# Nanobody substitutions against Exosporium protein D

Target, Exosporium protein D: MADYFYKDGKKYYKNQSHSNNQKNNCFIETHTIAGSAENANGNIPVSVFLETTAPQTVFEDFTNNHNKTLIQLFVVGMSAPVQVTILTRRSNVPITTTLQPVQTKIFQVEDFQSLTLTKQEGSTSVVSLFVQKTFCICCNDNNDSCDKYYHECN

Starting nanobody, numbered sequentially along the chain: EVQLQASGGGLVQAGGSLRLSCAASGSTSGIFYRAWYRQSPGKERELVAKSFNGKTSYADSVKGRFTISNDAAKNTVDLQMNSLKPEDTAVYYCNAYVSRRRGDLFDYDEVWGQGTQVTVSS

Predicted structure:
């Protein structure tokens, strides 16, 4: 069983296995969701339109890896307020909060499962989102294939 | 830093047309939302038209009469207003939201231009 940690901004592989004939290399991978519709610098985050009060699940994680997921949300001005619901595999209790227009909120969660946005009554809401997922992948040195789903780094 | 300058307002007869222009200057690469708002005396500022991520949206009262468009070469967002009515009389404001990367996160700024008066006579 492998765990990984950030300590002082450095990735640690808690339990990296090495054998004489087969070496397993584990590394920390980070996937970032950020959009640039107008430039190559990635300065424009992904945005969603919420036109009705129906809940919209805007990001789901179908992997079964242990991850740390950072989520930044911003609600554009003159939007109706937006309820945020975050599910994780670590708890049966959803994280919920309501964002007002021109409000930014940052979440960091373990084992992220889904992000659902629900517009309150009023005008169309525009929400910018940024999601960064950090997890571990382990590869066999003598094999060109890697285990592409999360395992604890050992 | 982003600055916005609105222009093109004036006096026009009912049924006429005007084109408003909002020029953006400064560090404009992070602009991801542009909009036109208007404010009549005694009322709160209301959305007229917005543009983001290639999509446009309009207030019901102006659909079919107003068109928002971007000109990337001039770095402007324009509002073409046709079939103007006295009810369209207001101060019109352009607005933008700007994002910038800061480490692993974004900073967001709200930017407003100065208003331009549109007066539609009956």
């Amino acid at each position: 069983m492998a765990d990984y940690f950030y300590k002082d901004g450095k990735k640690y592989y808690k339990n990296q296995s090495h054998s004489n004939n087969q070496k397993n290399n584990c590394f920390i991978e980070t996937h970032t969701i950020a959009g640039s519709a107008e430039n190559a610098n990635g300065n424009i985050p992904v945005s969603v339109f919420l036109e009705t009060t129906a809940p919209q699940t805007v990001f789901e994680d179908f992997t079964n890896n242990h991850n740390k997921t950072l989520i930044q949300l911003f609600v554009v001005g003159m939007s109706a307020p937006v309820q945020v619901t975050i599910l994780t595999r670590r708890s049966n209790v959803p994280i919920t909060t309501t964002l007002q227009p021109v409000q930014t909120k940052i979440f960091q969660v373990e084992d992220f499962q889904s992000l659902t946005l629900t517009k309150q009554e009023g005008s169309t809401s525009v929400v910018s989102l940024f999601v960064q997922k950090t997890f571990c992948i382990c590869c066999n040195d003598n094999n060109d294939s890697c285990d592409k789903y999360y395992h604890e780094c050992n | 830093e982003v600055q916005l300058q609105a222009s093109g307002g004036g006096l026009v007869q009912a049924g006429g047309s005007l084109r408003l222009s909002c020029a953006a200057s400064g560090s404009t690469s992070g602009i991801f939302y542009r909009a036109w708002y208007r404010q009549s005396p005694g009322k709160e500022r209301e959305l007229v038209a917005k543009s983001f991520n290639g999509k446009t949206s309009y207030a019901d009262s102006v659909k079919g009469r107003f068109t928002i468009s971007n000109d990337a070469a001039k770095n402007t967002v324009d509002l073409q207003m046709n079939s103007l009515k006295p009810e369209d009389t207001a101060v019109y404001y352009c607005n933008a939201y700007v994002s910038r990367r800061r480490g692993d996160l974004f900073d967001y700024d709200e930017v407003w231009g100065q208003g331009t008066q549109v007066t539609v006579s009956s």

All structures were computed, and effects on binding were inferred from those models rather than measured.

## CDR3 and its neighbours

The first mutant combined D104->S and F106->S in the binder's CDR3. D104 had touched target Q132, while F106 lay against target N43, I44, P45 and F130 and hydrogen-bonded to Q72 through its backbone. Binding was evaluated computationally, and the pair hurt it badly. No reliable pose emerged, perhaps because serine could not fill the ring's space. The starting design remained the incumbent.

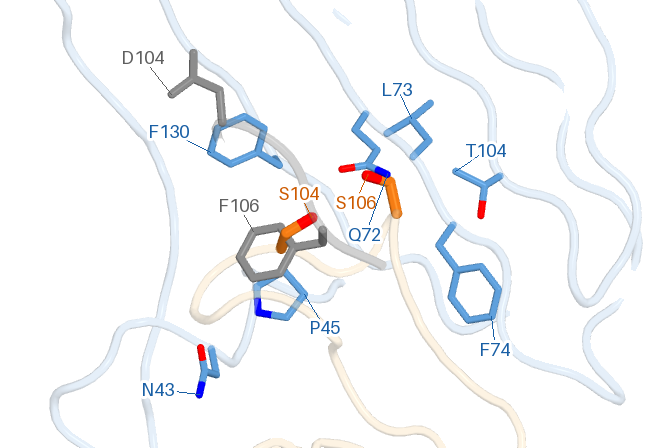
F106->S and D104->S overlaid on the incumbent's pose, with old side chains gray, new ones orange and target residues, including P45, Q72 and F130, blue. Only one of the repeated predictions is pictured each time, with dashes for its possible hydrogen bonds; the discussion ignores those that don't recur across predictions.

Next came I31->V, Y97->I and F106->Y. In CDR1, I31 had grazed target I44. In CDR3, Y97 had covered target F74, V76 and G77, hydrogen-bonding to the G77 backbone, and F106 sat between target I44 and F130. With these substitutions the predicted complex was tighter, and all three were carried forward.

Y106 kept the old contacts, reached target A34 and hydrogen-bonded to the backbones of G35 and G42. V31 still grazed target I44, and I97 retained only F74. Binder K55 also met target F49 and formed a salt bridge with target E51. The tyrosine hydroxyl, well suited to exposed loop backbone, was a plausible source of the gain, though it was not tested alone.

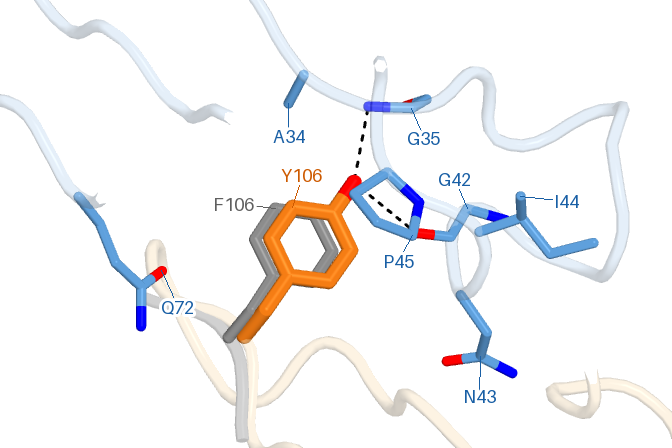
F106->Y beside target A34, G35, G42 and I44.

Y33->H and L105->V altered CDR1 Y33, which rested on target V76 and G77, and CDR3 L105, which touched target L70, Q72 and F130. Of the two designs, the incumbent was by far the better predicted binder. The mutant could not be placed with confidence; smaller side chains may have covered these largely nonpolar patches poorly.

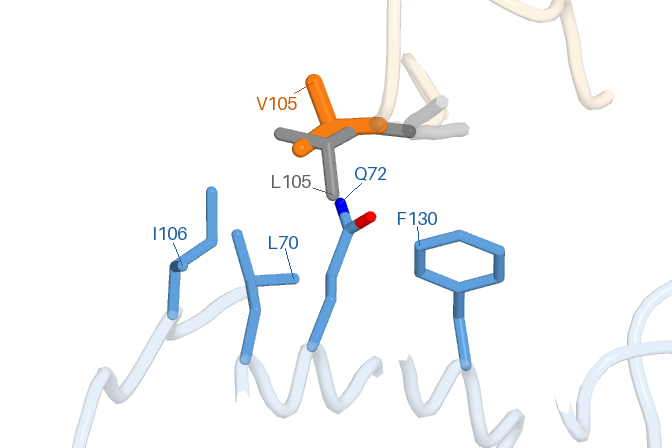
L105->V near target L70, Q72 and F130.

Another mutant carried F32->Y, F52->I and R101->W, one in each CDR. F32 had touched target I44 and V76, F52 had touched S47, F49 and V126, and the R101 backbone had hydrogen-bonded to target N43. The change seemed to hurt predicted binding, and was dropped.

Y32 traded target V76 for P45 and a hydrogen bond to S128, I52 kept only F49, and W101 met F130 without the N43 bond. Binder Y106 also lost target A34 and I44, suggesting that the new contacts came at the expense of its fit.

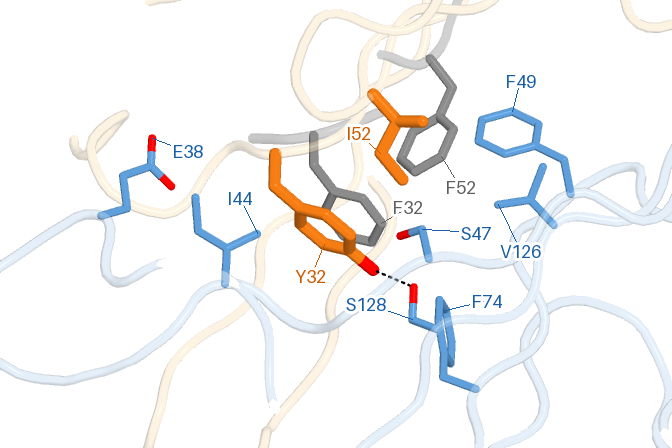
F32->Y and F52->I with target I44, F49 and S128.

Y33->E, D104->E and Y106->N replaced the binder's ring on target V76 and G77, its aspartate now beside F130, and its tyrosine against the G35–P45 loop. The models indicated severely impaired engagement. No dependable pose was found, possibly because polar side chains made poor replacements for the aromatic rings.

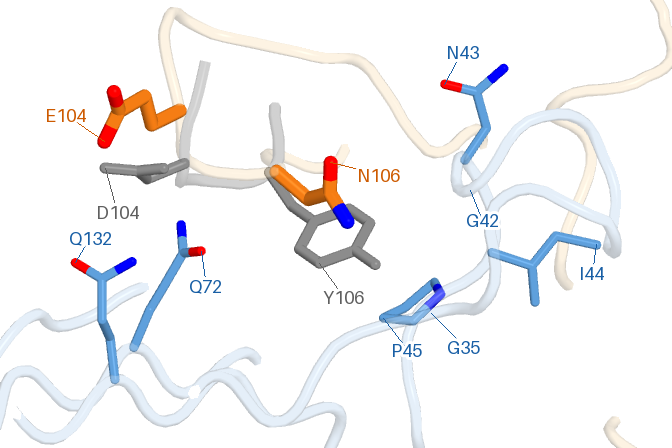
Y106->N and D104->E overlaid on the incumbent's pose, near target G42, I44 and Q132.

F52->G removed the binder's ring from target S47, F49 and V126, while R101->P changed a residue whose backbone bonded to target N43. Predicted binding deteriorated sharply against the incumbent. The pose was uncertain. Glycine offers no side chain for packing, and proline constrains the backbone and lacks an amide hydrogen, so either could have been responsible.

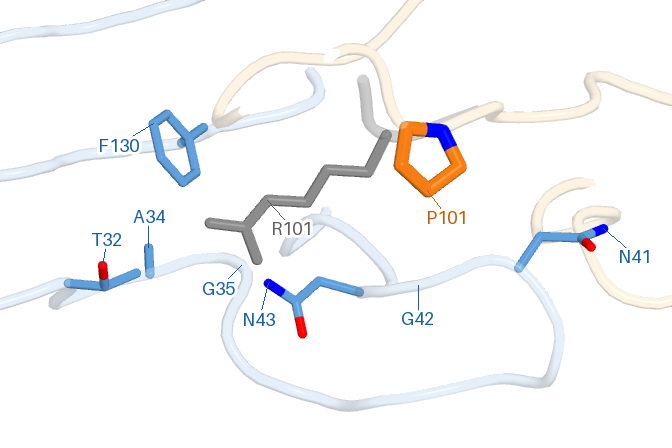
R101->P near target G42 and N43.

## Around target F74 and F130

Y33->F, I97->L and Y108->V were tried together. Y33 had contacted target V76 and G77, I97 had contacted F74, and CDR3 Y108 had spanned P45, F74 and S128. In the evaluation, the set greatly harmed predicted binding. No trustworthy arrangement appeared. Shrinking Y108 was the most drastic change, but the subtler two could not be excluded.

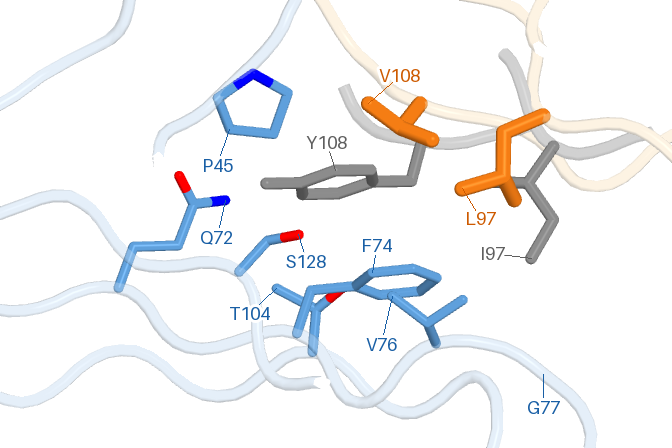
Y108->V and I97->L overlaid on the incumbent's pose, with target P45, F74 and V76.

D104->E, L105->P and Y106->H rewrote consecutive binder residues that all touched target F130, with L105 and Y106 also meeting Q72. Once they were introduced, the modelled complex was much weaker. Its geometry was unresolved. Proline may have bent CDR3, and histidine probably could not reach as far as the tyrosine hydroxyl.

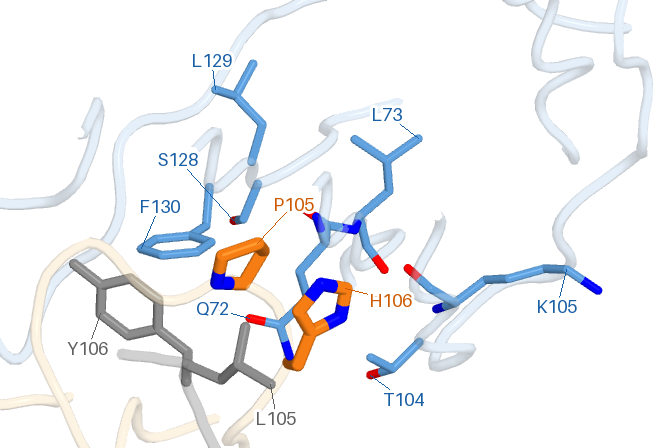
Y106->H and L105->P overlaid on the incumbent's pose, near target Q72 and F130.

G30->D changed a CDR1 glycine that brushed target N43, and D104->S shortened the aspartate beside target F130. Between mutant and incumbent, the predictions strongly preferred the incumbent. The mutant found no settled position, which such modest contacts did not explain.

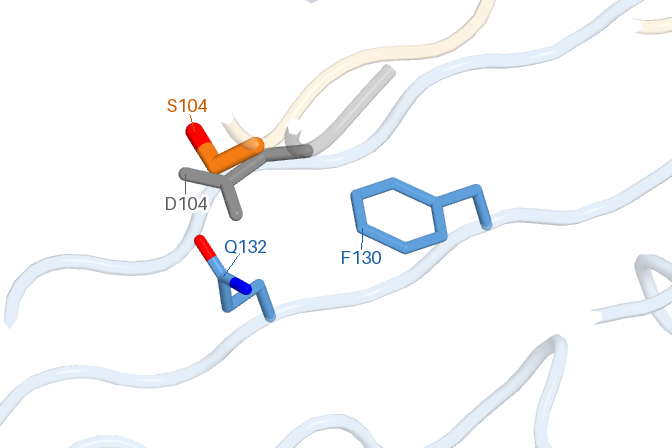
D104->S beside target F130 and Q132.

Y106->S and Y108->H replaced two binder tyrosines that shared target P45, the first also touching the neighbouring loop and F130, the second F74 and S128. The change appeared to do major damage to predicted binding. No credible pose remained, consistent with a need for broad aromatic coverage here.

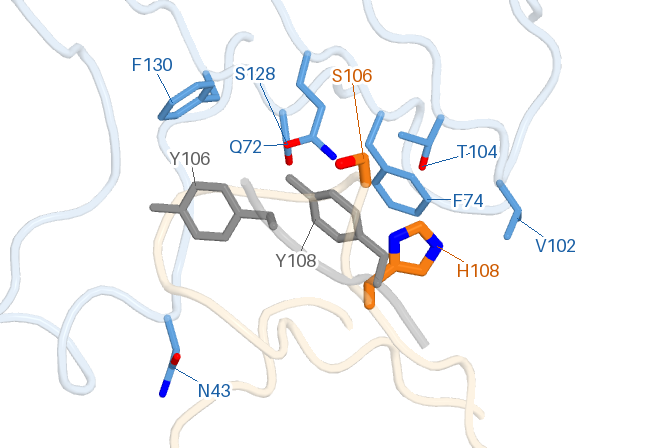
Y106->S and Y108->H overlaid on the incumbent's pose, with target Q72, F74 and F130.

## The F49 strand and the N43 loop

F52->L and R100->H altered the CDR2 ring on target S47, F49 and V126, and a CDR3 arginine that only skimmed target N43. The models suggested enhanced engagement, and this mutant became the incumbent.

L52 kept target S47 and F49 but lost V126, H100 stayed marginal, and binder R101 gained contact with target G42. Leucine may have fitted the strand more comfortably than phenylalanine or the beta-branched isoleucine, but the contacts gave no clear explanation, and neither substitution was isolated.

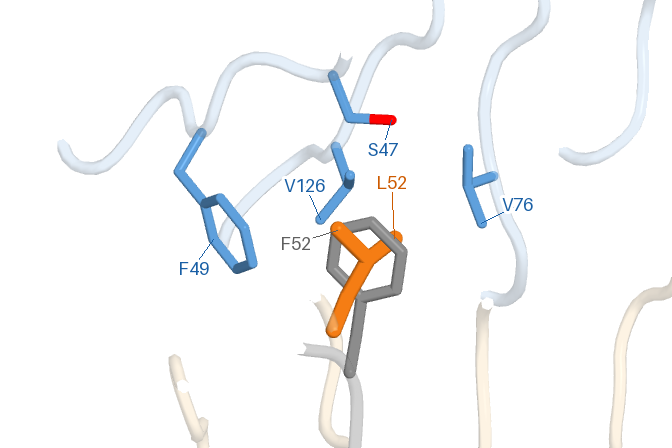
F52->L with target S47, F49 and V126.

S99->D and Y106->W changed two binder residues that hydrogen-bonded to the target loop's backbone, S99 at N43 and Y106 at G35 and G42. Predicted binding fell far below the incumbent's. The mutant could not be positioned reliably. Aspartate may have faced backbone carbonyls unfavorably, and tryptophan was bulkier and lacked the hydroxyl.

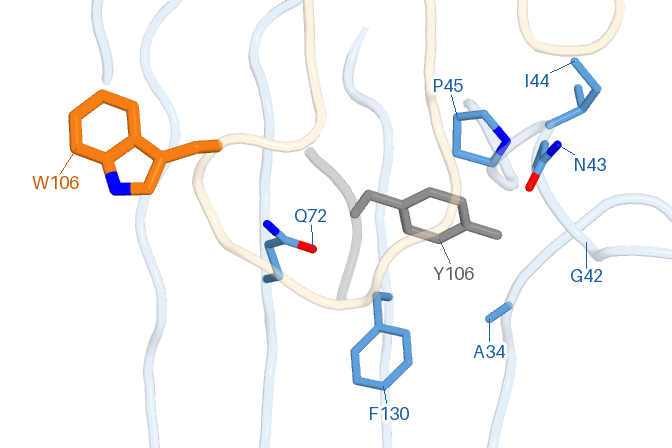
Y106->W overlaid on the incumbent's pose, near target G42, I44 and F130.

L52->F, K55->L and S99->A followed. L52 had touched target S47 and F49, K55 had touched F49, and S99 had bonded to the N43 backbone. On evaluation, they hurt computed binding substantially.

F52 kept leucine's partners, L55 made no steady contact, and A99 touched target P45 without the hydrogen bond. Elsewhere, binder R45, K50 and E110 gained contacts, while binder F32 lost target V76, Y33 lost G77, and Y37 lost its bond to the M78 backbone. The binder had probably shifted, perhaps after losing its hold through S99 or K55.

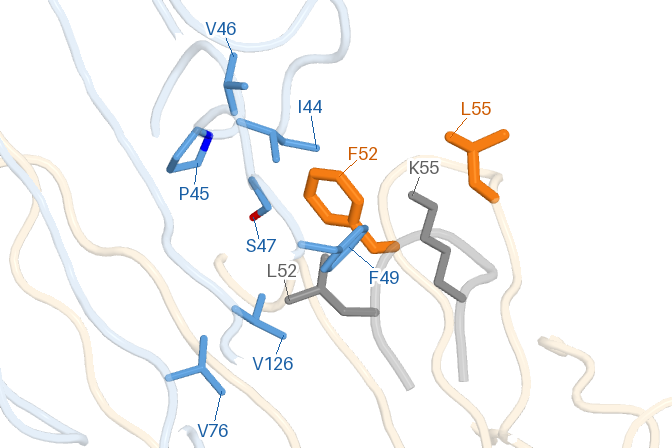
L52->F and K55->L near target S47, F49 and V76.

G30->I enlarged the binder glycine at the edge of target N43 and I44, and Y106->K replaced the ring between that loop and F130. With both introduced, the predicted complex was far weaker. No pose was convincing. Isoleucine may have crowded CDR1, and lysine would have put a charge where a flat ring had lain.

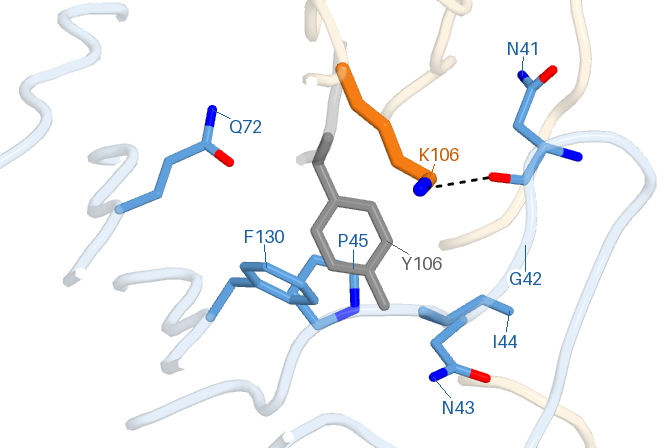
Y106->K near target G42, I44 and F130.

## Both sides of target V76

L52->F, I97->Y and Y106->F restored starting residues. L52 had contacted target S47 and F49, I97 now touched F74 and V76, and Y106 bonded to the G35 and G42 backbones. Of the two designs, the incumbent was predicted to bind much better.

F52 added no contacts. Y97 regained its bond to target G77, but binder Y33 lost G77 and Y37 lost its M78 bond. F106 lost target A34 and both hydroxyl-mediated bonds. This supported the three incumbent residues as a set, without ranking them.

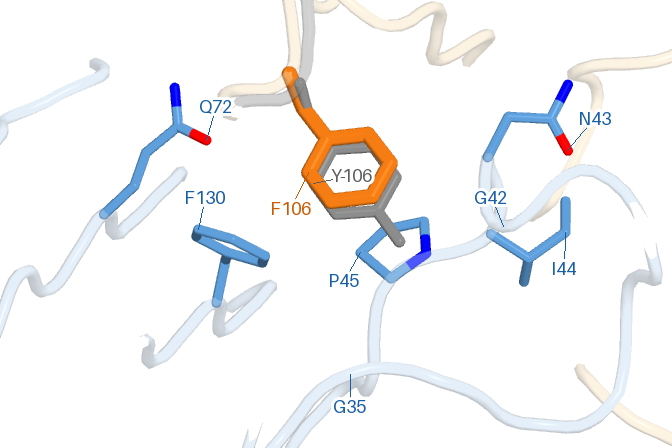
Y106->F beside target G35, G42 and P45.

V31->T made a binder residue at the fringe of target I44 more polar, and I97->V trimmed the side chain on target F74 and V76. The change seemed very harmful to predicted binding. The pose became uncertain. Valine may have been too short, although the contacts hardly accounted for so large an effect.

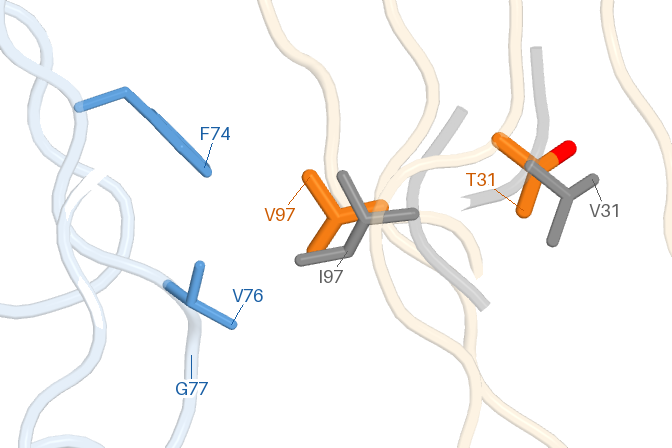
I97->V and V31->T, shown with target F74, V76 and G77.

## The whole interface

The best design carried I31->V, F52->L, Y97->I, R100->H and F106->Y. It was predicted to bind far better than the start, with moderate confidence in its interface.

Final sequence: EVQLQASGGGLVQAGGSLRLSCAASGSTSGVFYRAWYRQSPGKERELVAKSLNGKTSYADSVKGRFTISNDAAKNTVDLQMNSLKPEDTAVYYCNAIVSHRRGDLYDYDEVWGQGTQVTVSS

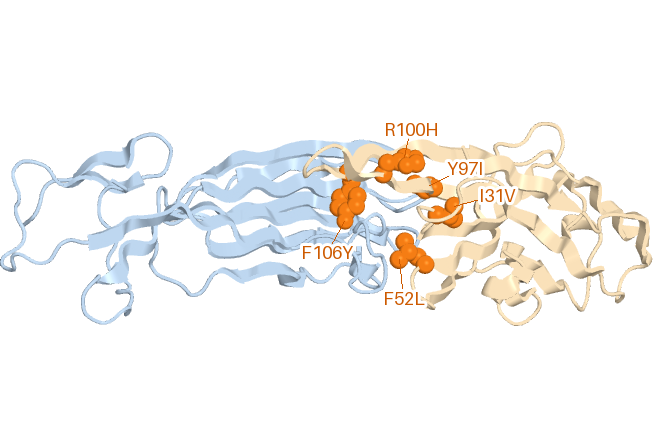
The final complex, with the target pale blue, the binder pale orange and side chains differing from the start as orange spheres.

The predictions favored tyrosine at binder position 106, with its ring against target I44, P45 and F130 and its hydroxyl reaching the G35 and G42 backbones. They favored aromatic F32, Y33 and Y108 and aliphatic I97 over the target's P45, F74 and V76 patch, and L105 against target F130. Binder L52 and K55 covered target F49, while S99, D104 and framework Y37 supplied hydrogen bonds to target N43, Q132 and M78.

The models argued against replacing Y106, swapping the other aromatics for small or charged residues, putting proline into CDR3, or replacing G30, S99 or D104. Because every mutant combined substitutions, these preferences were firmer for the set than for any single position.